Designing a minibinder against a DUF3870 domain-containing protein

The target is a DUF3870 domain-containing protein from a Syntrophomonadaceae bacterium.

Target sequence: MQKEGLENKVKPENTSRELLFITGYGKLPLTSAASKVYEAIVVAVTIDPTTSIIVEADTNLVTGLGRNFLKGLIEGYCLELGVEGLEERLEKRYHGSARRALITALYNIYNRYVAYQKQASVEDLD

Starting binder sequence: KEKRKYNEDYIIFDDDDPEQRRRARPLFRFLMALADIMQKKFFGSDDDGVDDDEFEEFERRLDKKLFRALATDDDGDGALEALEELLS

Structure prediction before any mutation:
Amino acid sequence: MQKEGLENKVKPENTSRELLFITGYGKLPLTSAASKVYEAIVVAVTIDPTTSIIVEADTNLVTGLGRNFLKGLIEGYCLELGVEGLEERLEKRYHGSARRALITALYNIYNRYVAYQKQASVEDLD
Amino acid sequence: KEKRKYNEDYIIFDDDDPEQRRRARPLFRFLMALADIMQKKFFGSDDDGVDDDEFEEFERRLDKKLFRALATDDDGDGALEALEELLS
């Protein structure tokens, strides 16, 4: 849409592209009998703060197919839509046992990104 | 203006700078080490349970150490050393 997205004079491409790197953490209960045994789940993302789009994501899951599938669900998501849309993607399309832990990690990431946005807005007014 | 590029929530890097991008790509390789640290600190056999507040506080400490190491522009070894300190 937008406004003259083709006009090179309005938005030159010579500006540095700064990305954010943010991690989020969750815990996955292992299926063994009820012992309080957990596995730590880490999700890391890079985010373009000018678009709020997640550029790259990765996780410490060990299966290659599950890891690549998860990257496909997360990368490209625009956080301006809220993290609930990303949660819904996982609820509908990710059926692994780590689903809740991954959602927790993504909420961590979202909250940290929102904190960045609030801080950046104040600094721009200066 | 603030020249600080990190805090406990995030680290900023310039994706157009090949050197910063080269440093940032290894961040994903530390995912297994981060998970191992969290596992040993909060899910080891000696603890009966993990307080949610203690878990969140350790997450912030872990991220701050990692992001500080990455921001100081070490050859990548500084980030690994910071993570290994949390395991000792």
């Amino acid at each position: 849409m937008q406004k003259e997205g083709l006009e090179n004079k309005v938005k030159p491409e010579n500006t540095s592209r700064e990305l954010l790197f943010i991690t989020g953490y969750g815990k996955l209960p292992l299926t063994s009998a009820a012992s309080k045994v957990y596995e730590a789940i880490v999700v890391a993302v890079t985010i373009d703060p000018t678009t709020s789009i997640i550029v790259e994501a990765d996780t410490n899951l060990v299966t290659g197919l599950g890891r690549n599938f998860l990257k496909g669900l997360i990368e490209g998501y625009c956080l301006e839509l809220g993290v609930e849309g990303l949660e819904e993607r996982l609820e509908k399309r990710y059926h692994g046992s780590a689903r809740r832990a991954l959602i927790t990690a993504l909420y961590n990431i979202y909250n940290r990104y929102v904190a960045y946005q609030k801080q950046a807005s104040v600094e721009d007014l200066d | 203006k603030e020249k600080r590029k990190y805090n406990e929530d995030y680290i900023i890097f310039d994706d157009d700078d090949p050197e910063q991008r080269r440093r940032a790509r290894p961040l994903f390789r530390f995912l297994m080490a981060l998970a191992d640290i969290m596992q040993k600190k909060f899910f080891g056999s000696d603890d009966d349970g993990v307080d949610d507040d203690e878990f969140e506080e350790f997450e912030r400490r872990l991220d701050k150490k990692l992001f500080r190491a990455l921001a100081t522009d070490d050859d990548g070894d500084g980030a690994l050393e910071a993570l290994e300190e949390l395991l000792s």

All structures and changes in binding described here are computed, not measured.

1. What do Gln39Tyr and Phe67Tyr, one in each binder helix, do to the starting design, our first reference? The predicted effect is negative. Gln39 hydrogen-bonds to the backbone of target Tyr38 and Ala40, while Phe67 rests against target Phe21. The candidate cannot be placed reliably on the target. A bulky ring may not reproduce the glutamine's bonds, or the added hydroxyl at 67 may suit a hydrophobic contact poorly.

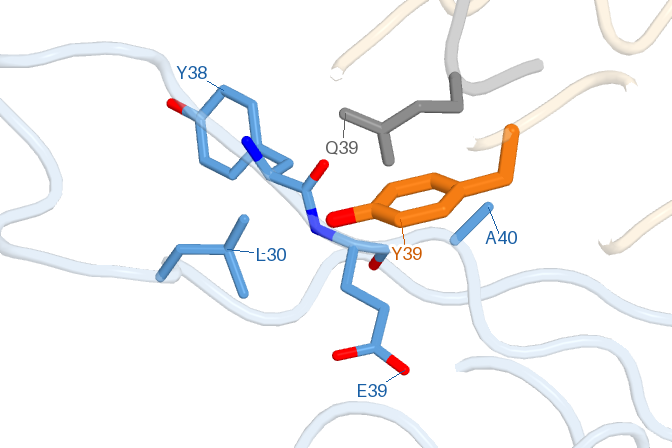
Gln39Tyr near target Tyr38, Glu39 and Ala40, with the old side chain gray, the new one orange and target residues blue. Here and below, any dashes link polar atoms that lie close in one sampled model; some don't hold up in repeat predictions, and the text doesn't count them.

2. How does the binder take Phe28His with Asp63Lys? The pair is disfavored by the calculation. In the first helix, Phe28 covers a broad target patch including Phe21, Ala44 and Ala57. In the second, Asp63 hydrogen-bonds to target Thr23 and Tyr25 and forms a salt bridge with Arg112. No dependable complex emerges, and either a more polar ring or a reversed charge could be responsible.

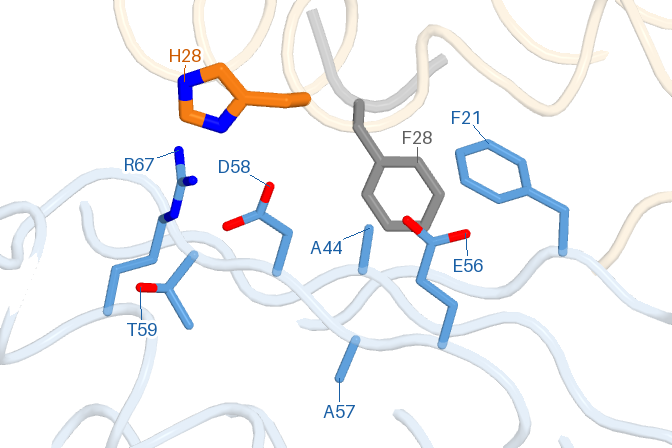
Phe28His with target Phe21, Ala44 and Glu56 to Thr59.

3. What about Asp9Glu in a binder loop and Ile11Lys in the strand that follows? Together they are expected to reduce affinity greatly. Asp9 pairs with target Arg112, and Ile11 meets target Phe21 through both backbone hydrogen bonds and its side chain. The new binding mode is uncertain. Glutamate keeps the charge, so lysine beside an aromatic ring is the likelier culprit, though it is not tested alone.

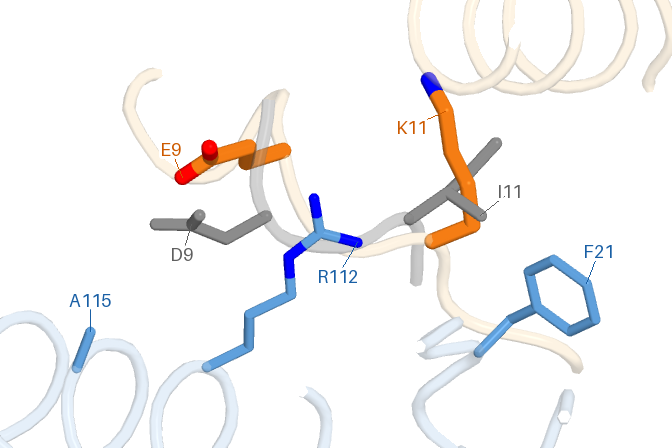
Ile11Lys and Asp9Glu with target Phe21, Arg112 and Ala115.

4. Where do Leu31Asn and Gln39Ala, both in the binder's first helix, lead? This candidate underperforms in silico. Leu31 lies against target Val42, Asp58 and Thr59, and asparagine brings a polar amide to that partly hydrophobic spot. Alanine has no side-chain group to replace the hydrogen bonds of Gln39. With no trustworthy model of the complex, both explanations remain open.

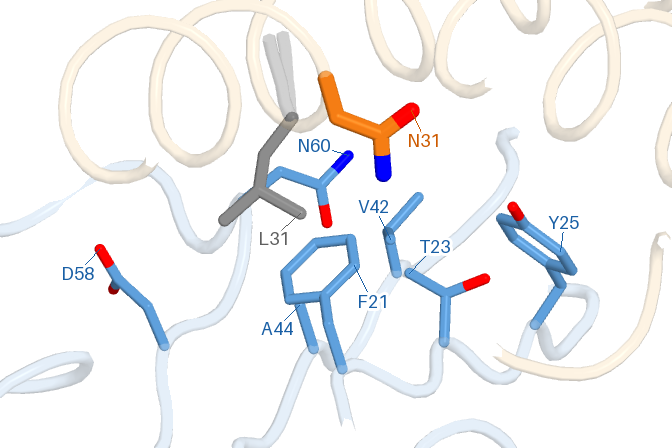
Leu31Asn with target Phe21, Val42, Ala44 and Asp58.

5. And Gln39Leu on its own? It is expected to reduce affinity. Leucine is close to glutamine in size, but its side chain cannot hydrogen-bond to the backbone of target Tyr38 and Ala40, and the binder's placement becomes uncertain. This isolated change suggests that the amide matters, which also fits the candidates carrying tyrosine and alanine here.

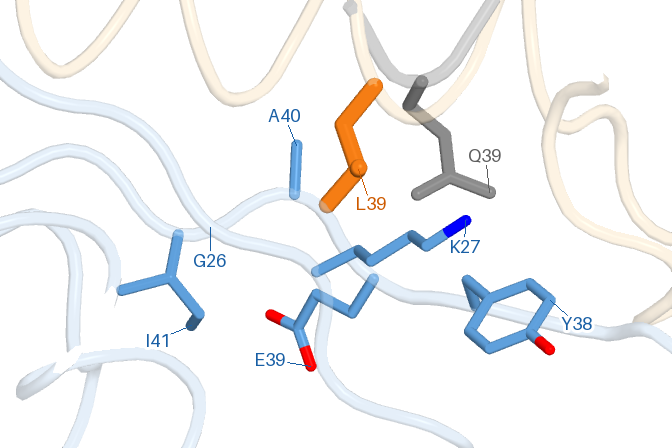
Gln39Leu, laid onto the reference's pose, with target Tyr38, Glu39 and Ala40.

6. Suppose we combine Leu31Phe with Phe43Arg? The calculation disfavors the combination. Binder Phe43, in a loop, lies against target Lys27, Tyr38, Glu39 and Ala40. Arginine would put a positive charge near that lysine, while a phenylalanine at 31 might crowd target Val42. These are inferences from the reference, since the candidate finds no settled position.

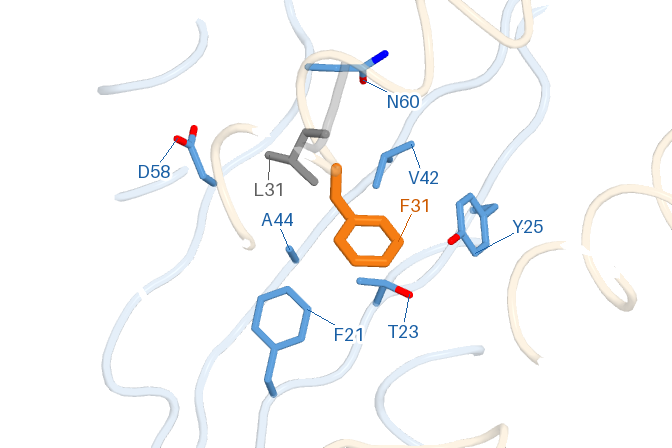
Leu31Phe with target Phe21, Val42, Ala44 and Asp58.

7. What follows from Leu34Val and Glu59Met, in the binder's first and second helices? Their predicted effect is negative. Leu34 touches target Val42, and Glu59 touches target Tyr25. Valine is shorter and less suited to a helix, so it may fail to maintain the leucine's contact. The complex is too uncertain to show what methionine does, and the reference is still the starting design.

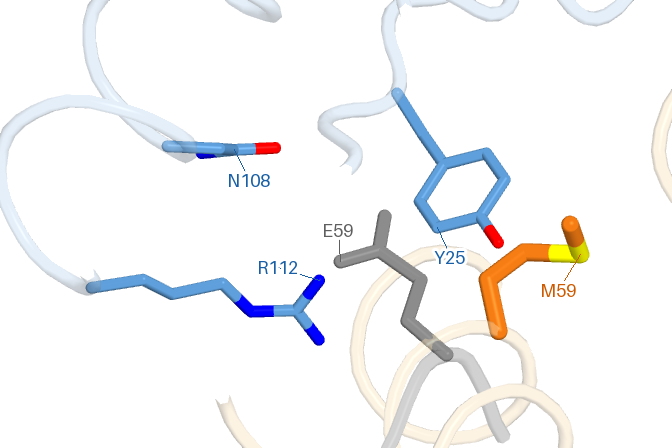
Glu59Met with target Tyr25, Asn108 and Arg112.

8. What happens with Asp9Asn and Asp15Leu, in the loops flanking the binder's strand? The candidate outperforms the reference by a wide margin in silico, and both changes are carried forward. Asn9 still touches target Arg112, without the salt bridge. Leu15 likewise gives up a salt bridge to target Arg17, but keeps the backbone hydrogen bond to it and the contacts with Arg17 and Leu19. Binder Asp16 also loses its hydrogen bond to the Arg17 backbone. A list of lost bonds does not explain the gain. Leucine may suit target Leu19 better, and exposed salt bridges often contribute little, but neither change can be credited alone.

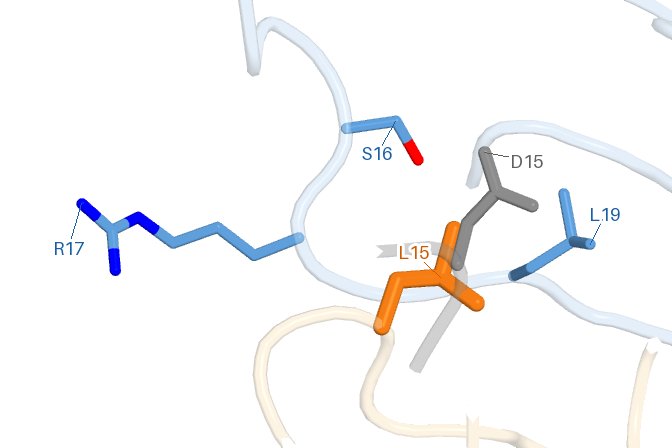
Asp15Leu with target Ser16, Arg17 and Leu19.

9. How does this new reference respond to Asn9Lys and Ile12Asn? The predicted effect is strongly negative. Asn9 sits against target Arg112, where lysine would bring like charges together. Ile12, on the binder's strand, contacts target Glu18, Leu20 and Tyr116, a largely nonpolar setting for an asparagine. Either could explain why no reliable arrangement is found.

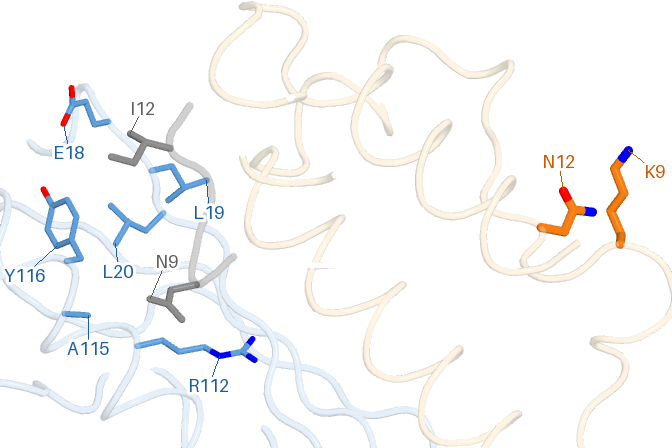
Ile12Asn and Asn9Lys, laid onto the reference's pose, with target Glu18, Leu20, Arg112 and Tyr116.

10. What of Tyr10Arg with Ile12Met, in the same stretch of binder? A large reduction in affinity is expected. Tyr10 nestles against target Ile22 and Tyr116 and hydrogen-bonds to Gln119. Arginine trades that ring for a flexible, charged chain, and methionine lacks the beta-branching that helps isoleucine favor a strand. The binder cannot be positioned with confidence, so the actual cause is unresolved.

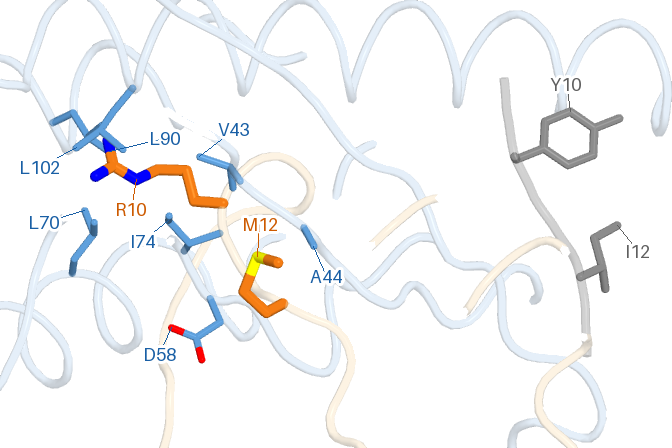
Tyr10Arg and Ile12Met, laid onto the reference's pose, with target Val43, Ala44, Asp58 and Leu70.

11. How do Leu15Ile and Leu31Ala fare in the binder? They are strongly disfavored by the calculation. Ile15 keeps the leucine's contacts with target Arg17 and Leu19. Ala31, however, only grazes target Phe21, Thr23, Val42 and Ala44, and binder Leu34 loses its hold on Val42. New contacts appear, including a salt bridge from binder Arg25 to target Glu56, but apparently do not compensate. A gap beneath the helix at 31 is the more plausible cause, although that change is not isolated.

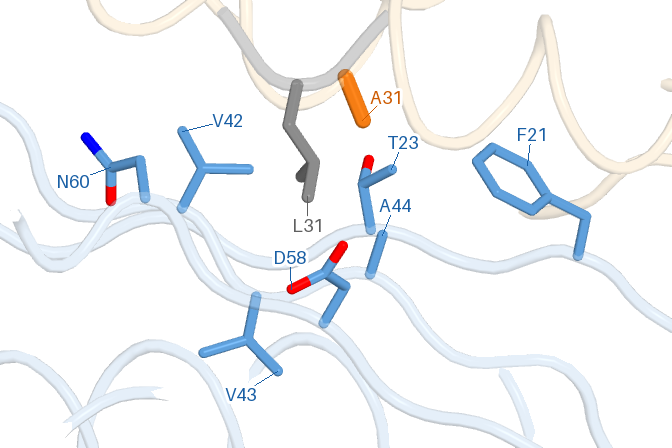
Leu31Ala with target Phe21, Thr23, Val42 and Ala44.

12. What does Leu62Met do in the binder's second helix? It underperforms in silico. Methionine contacts target Tyr25 just as leucine does, so the differences lie elsewhere. Binder Leu31 leaves target Asp58 and Thr59 for Phe21 and Thr23, binder Phe13 gains a contact with Phe21, and binder Ile12 loses target Tyr116. The change may shift how the whole binder is seated.

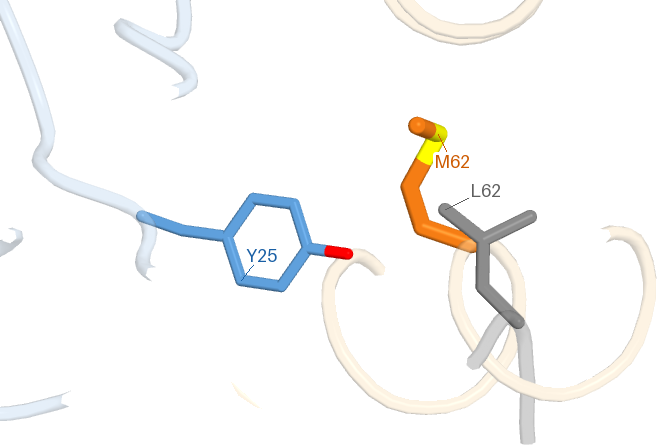
Leu62Met with target Tyr25.

13. Now what if Ile11Arg is paired with Leu62Asn? Affinity is expected to fall sharply. Both binder leucine and isoleucine meet aromatic rings here, Ile11 at target Phe21 and Leu62 at target Tyr25. Their replacements are charged or polar, and no convincing complex results. As with lysine at 11, the outcome fits a preference for hydrophobic contact, without telling us which site matters more.

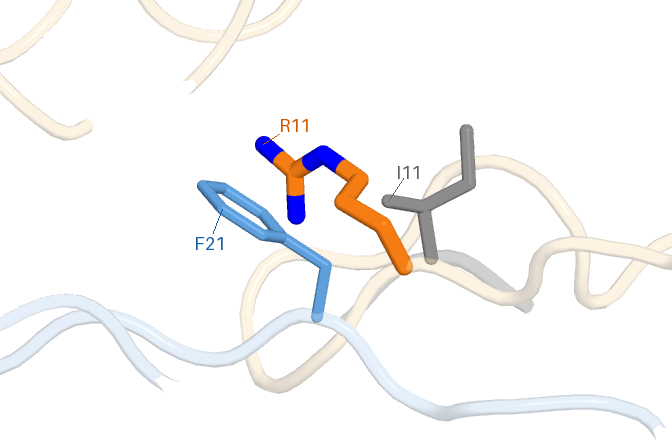
Ile11Arg with target Phe21.

14. What does reversing a charge with Arg25Glu, in the binder's first helix, do? The predicted effect is essentially neutral, and the reference stays. Neither arginine nor glutamate makes a lasting contact with the target, which probably explains why the charge matters so little.

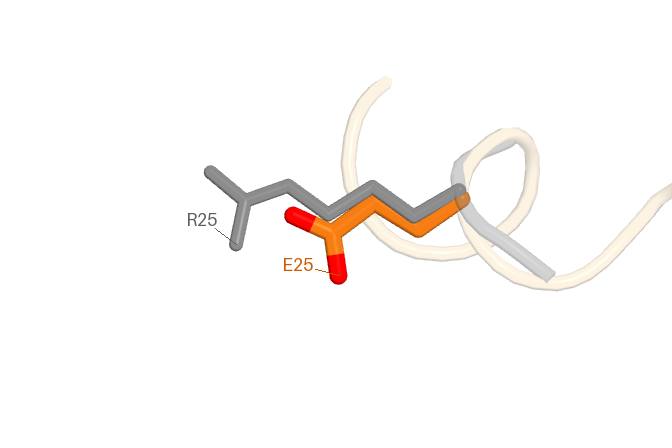
Arg25Glu, with no target residue close enough to be drawn.

15. What comes of shortening two binder side chains with Ile12Val and Glu59Ala? The pair is expected to enhance affinity, and it becomes the reference. Val12 preserves the contacts with target Glu18, Leu20 and Tyr116, and Ala59 still touches target Tyr25. Binder Tyr10 loses its hydrogen bond to target Gln119, so the contacts offer no clear reason for the gain. Valine suits a strand and alanine a helix, which may help, but their contributions cannot be separated.

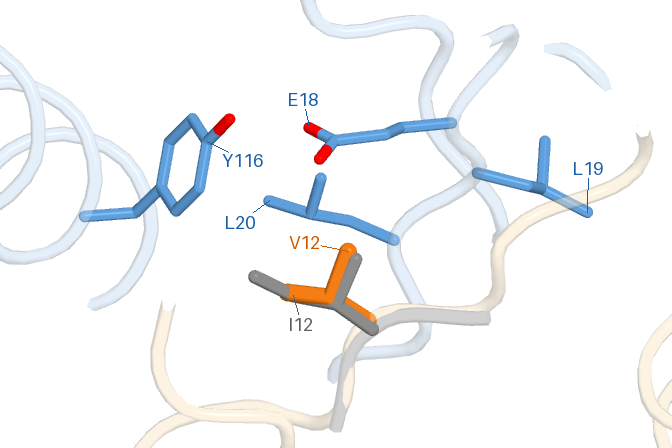
Ile12Val with target Glu18, Leu19, Leu20 and Tyr116.

16. How do the binder loop changes Tyr10Met and Leu15Tyr compare with that reference? The calculation disfavors them. Met10 still reaches target Ile22 and Tyr116, though without a flat ring to lay against them. Tyr15 keeps the backbone hydrogen bond to target Arg17 and the contact with Leu19, but no longer lies against Arg17. A looser fit at either site could account for the result.

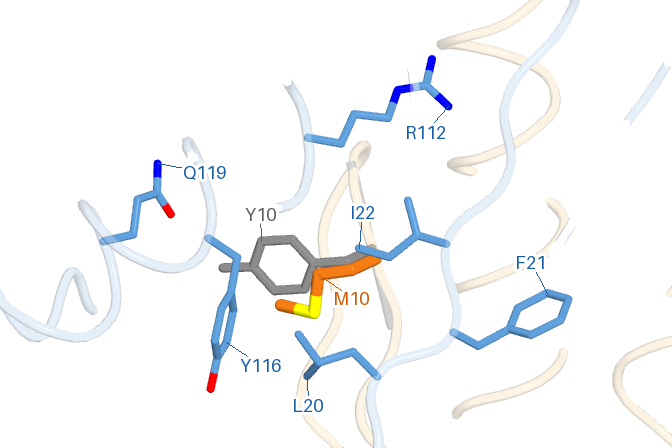
Tyr10Met with target Ile22, Tyr116 and Gln119.

17. What does Leu62Met do in a binder that now carries Val12 and Ala59? Here it is favored by the calculation and is kept. In this reference Leu62 only brushes target Tyr25, and the longer methionine makes a firm contact. Binder Asn7 and Tyr10 also gain hydrogen bonds to target Gln119. In candidate 12, leucine already reached Tyr25, so methionine may be useful only when there is a gap to fill. The same change can have opposite predicted effects in different backgrounds.

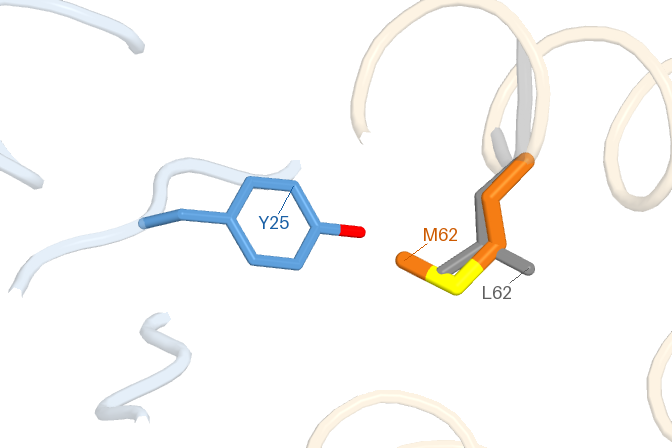
Leu62Met with target Tyr25.

18. And what about Ala35Val with Leu66Gln, one in each binder helix? This candidate underperforms badly in silico. Ala35 sits against target Asn60, where a branched side chain may not fit. Leu66 has only a glancing contact with target Phe21, but a polar replacement could disturb the packing of the binder's own helices. The modelled complex is too doubtful to decide between these ideas.

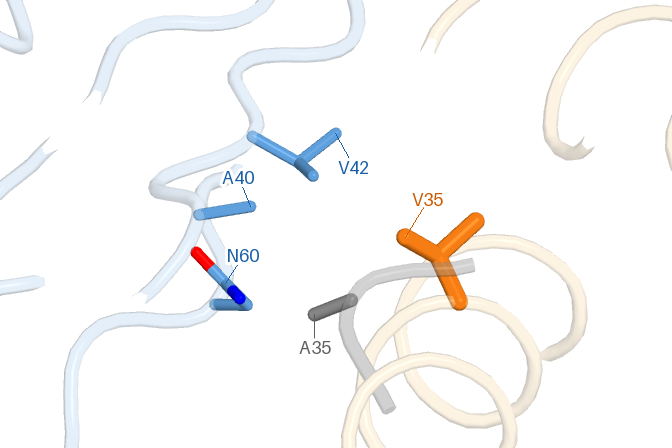
Ala35Val with target Ala40, Val42 and Asn60.

19. What do the binder loop changes Glu8Pro and Val50Gly bring? Their predicted effect is strongly negative. Glu8 scarcely reaches target Arg112, Val50 scarcely reaches target Lys27, and the candidate has no well-defined binding mode. Such faint contacts do not explain the loss. Proline restricts a backbone and glycine loosens it, so altered loop shape is one possibility.

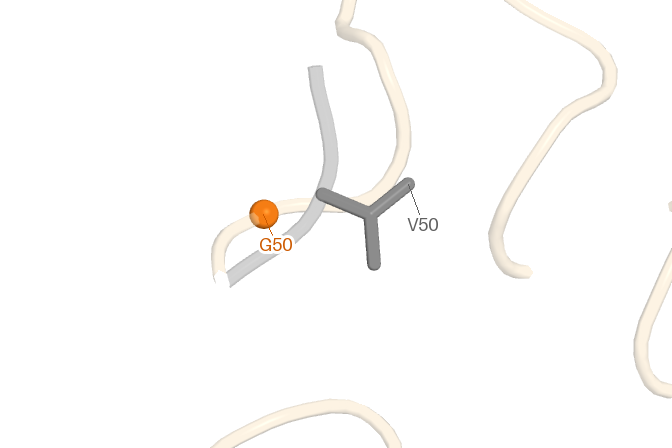
Val50Gly, with no target residue close enough to be drawn.

The best design overall is candidate 17, which carries Asp9Asn, Ile12Val, Asp15Leu, Glu59Ala and Leu62Met. It far outperforms the starting design in silico, and its interface is predicted with confidence.

Final binder sequence: KEKRKYNENYIVFDLDDPEQRRRARPLFRFLMALADIMQKKFFGSDDDGVDDDEFEEFARRMDKKLFRALATDDDGDGALEALEELLS

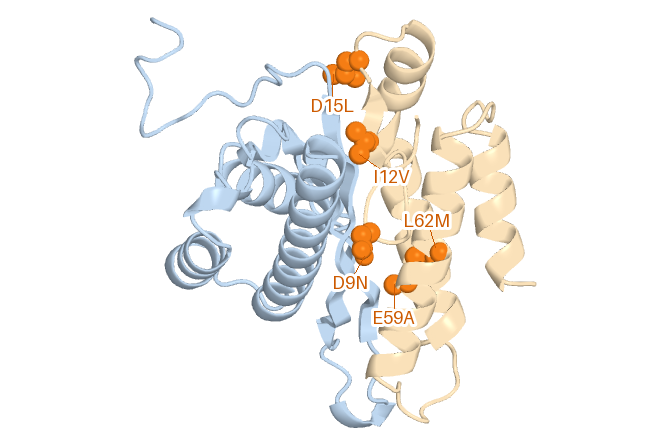
The whole final complex, with the target pale blue, the binder pale orange and side chains that differ from the start as orange spheres.

What, then, does this target want? The predictions favor a binder strand whose backbone pairs with target Arg17, Leu19 and Phe21, through binder positions 15, 13 and 11. Along this stretch they favor neutral Asn9 beside target Arg112, an aromatic Tyr10 against Ile22 and Tyr116, branched hydrophobic residues at 11 and 12, and leucine at 15.

On the binder's first helix, they favor keeping Phe28, Leu31 and Leu34 over the target surface around Phe21, Val42 and Ala44, with small Ala35 next to target Asn60. Gln39 supplies an amide for the target's backbone, and Phe43 follows in the loop. On the second helix, binder Phe55, Ala59 and Met62 gather around target Tyr25, with methionine favored only after the changes at 12 and 59. Binder Asp52 and Asp63 pair with target Lys27 and Arg112.

The predictions argue against losing the amide at 39, resizing Leu31, putting polar or charged groups into the hydrophobic contacts, placing lysine near target Arg112, and introducing proline or glycine at loop positions 8 and 50. Apart from the first, these cautions come from paired changes, so they are less certain for any single position.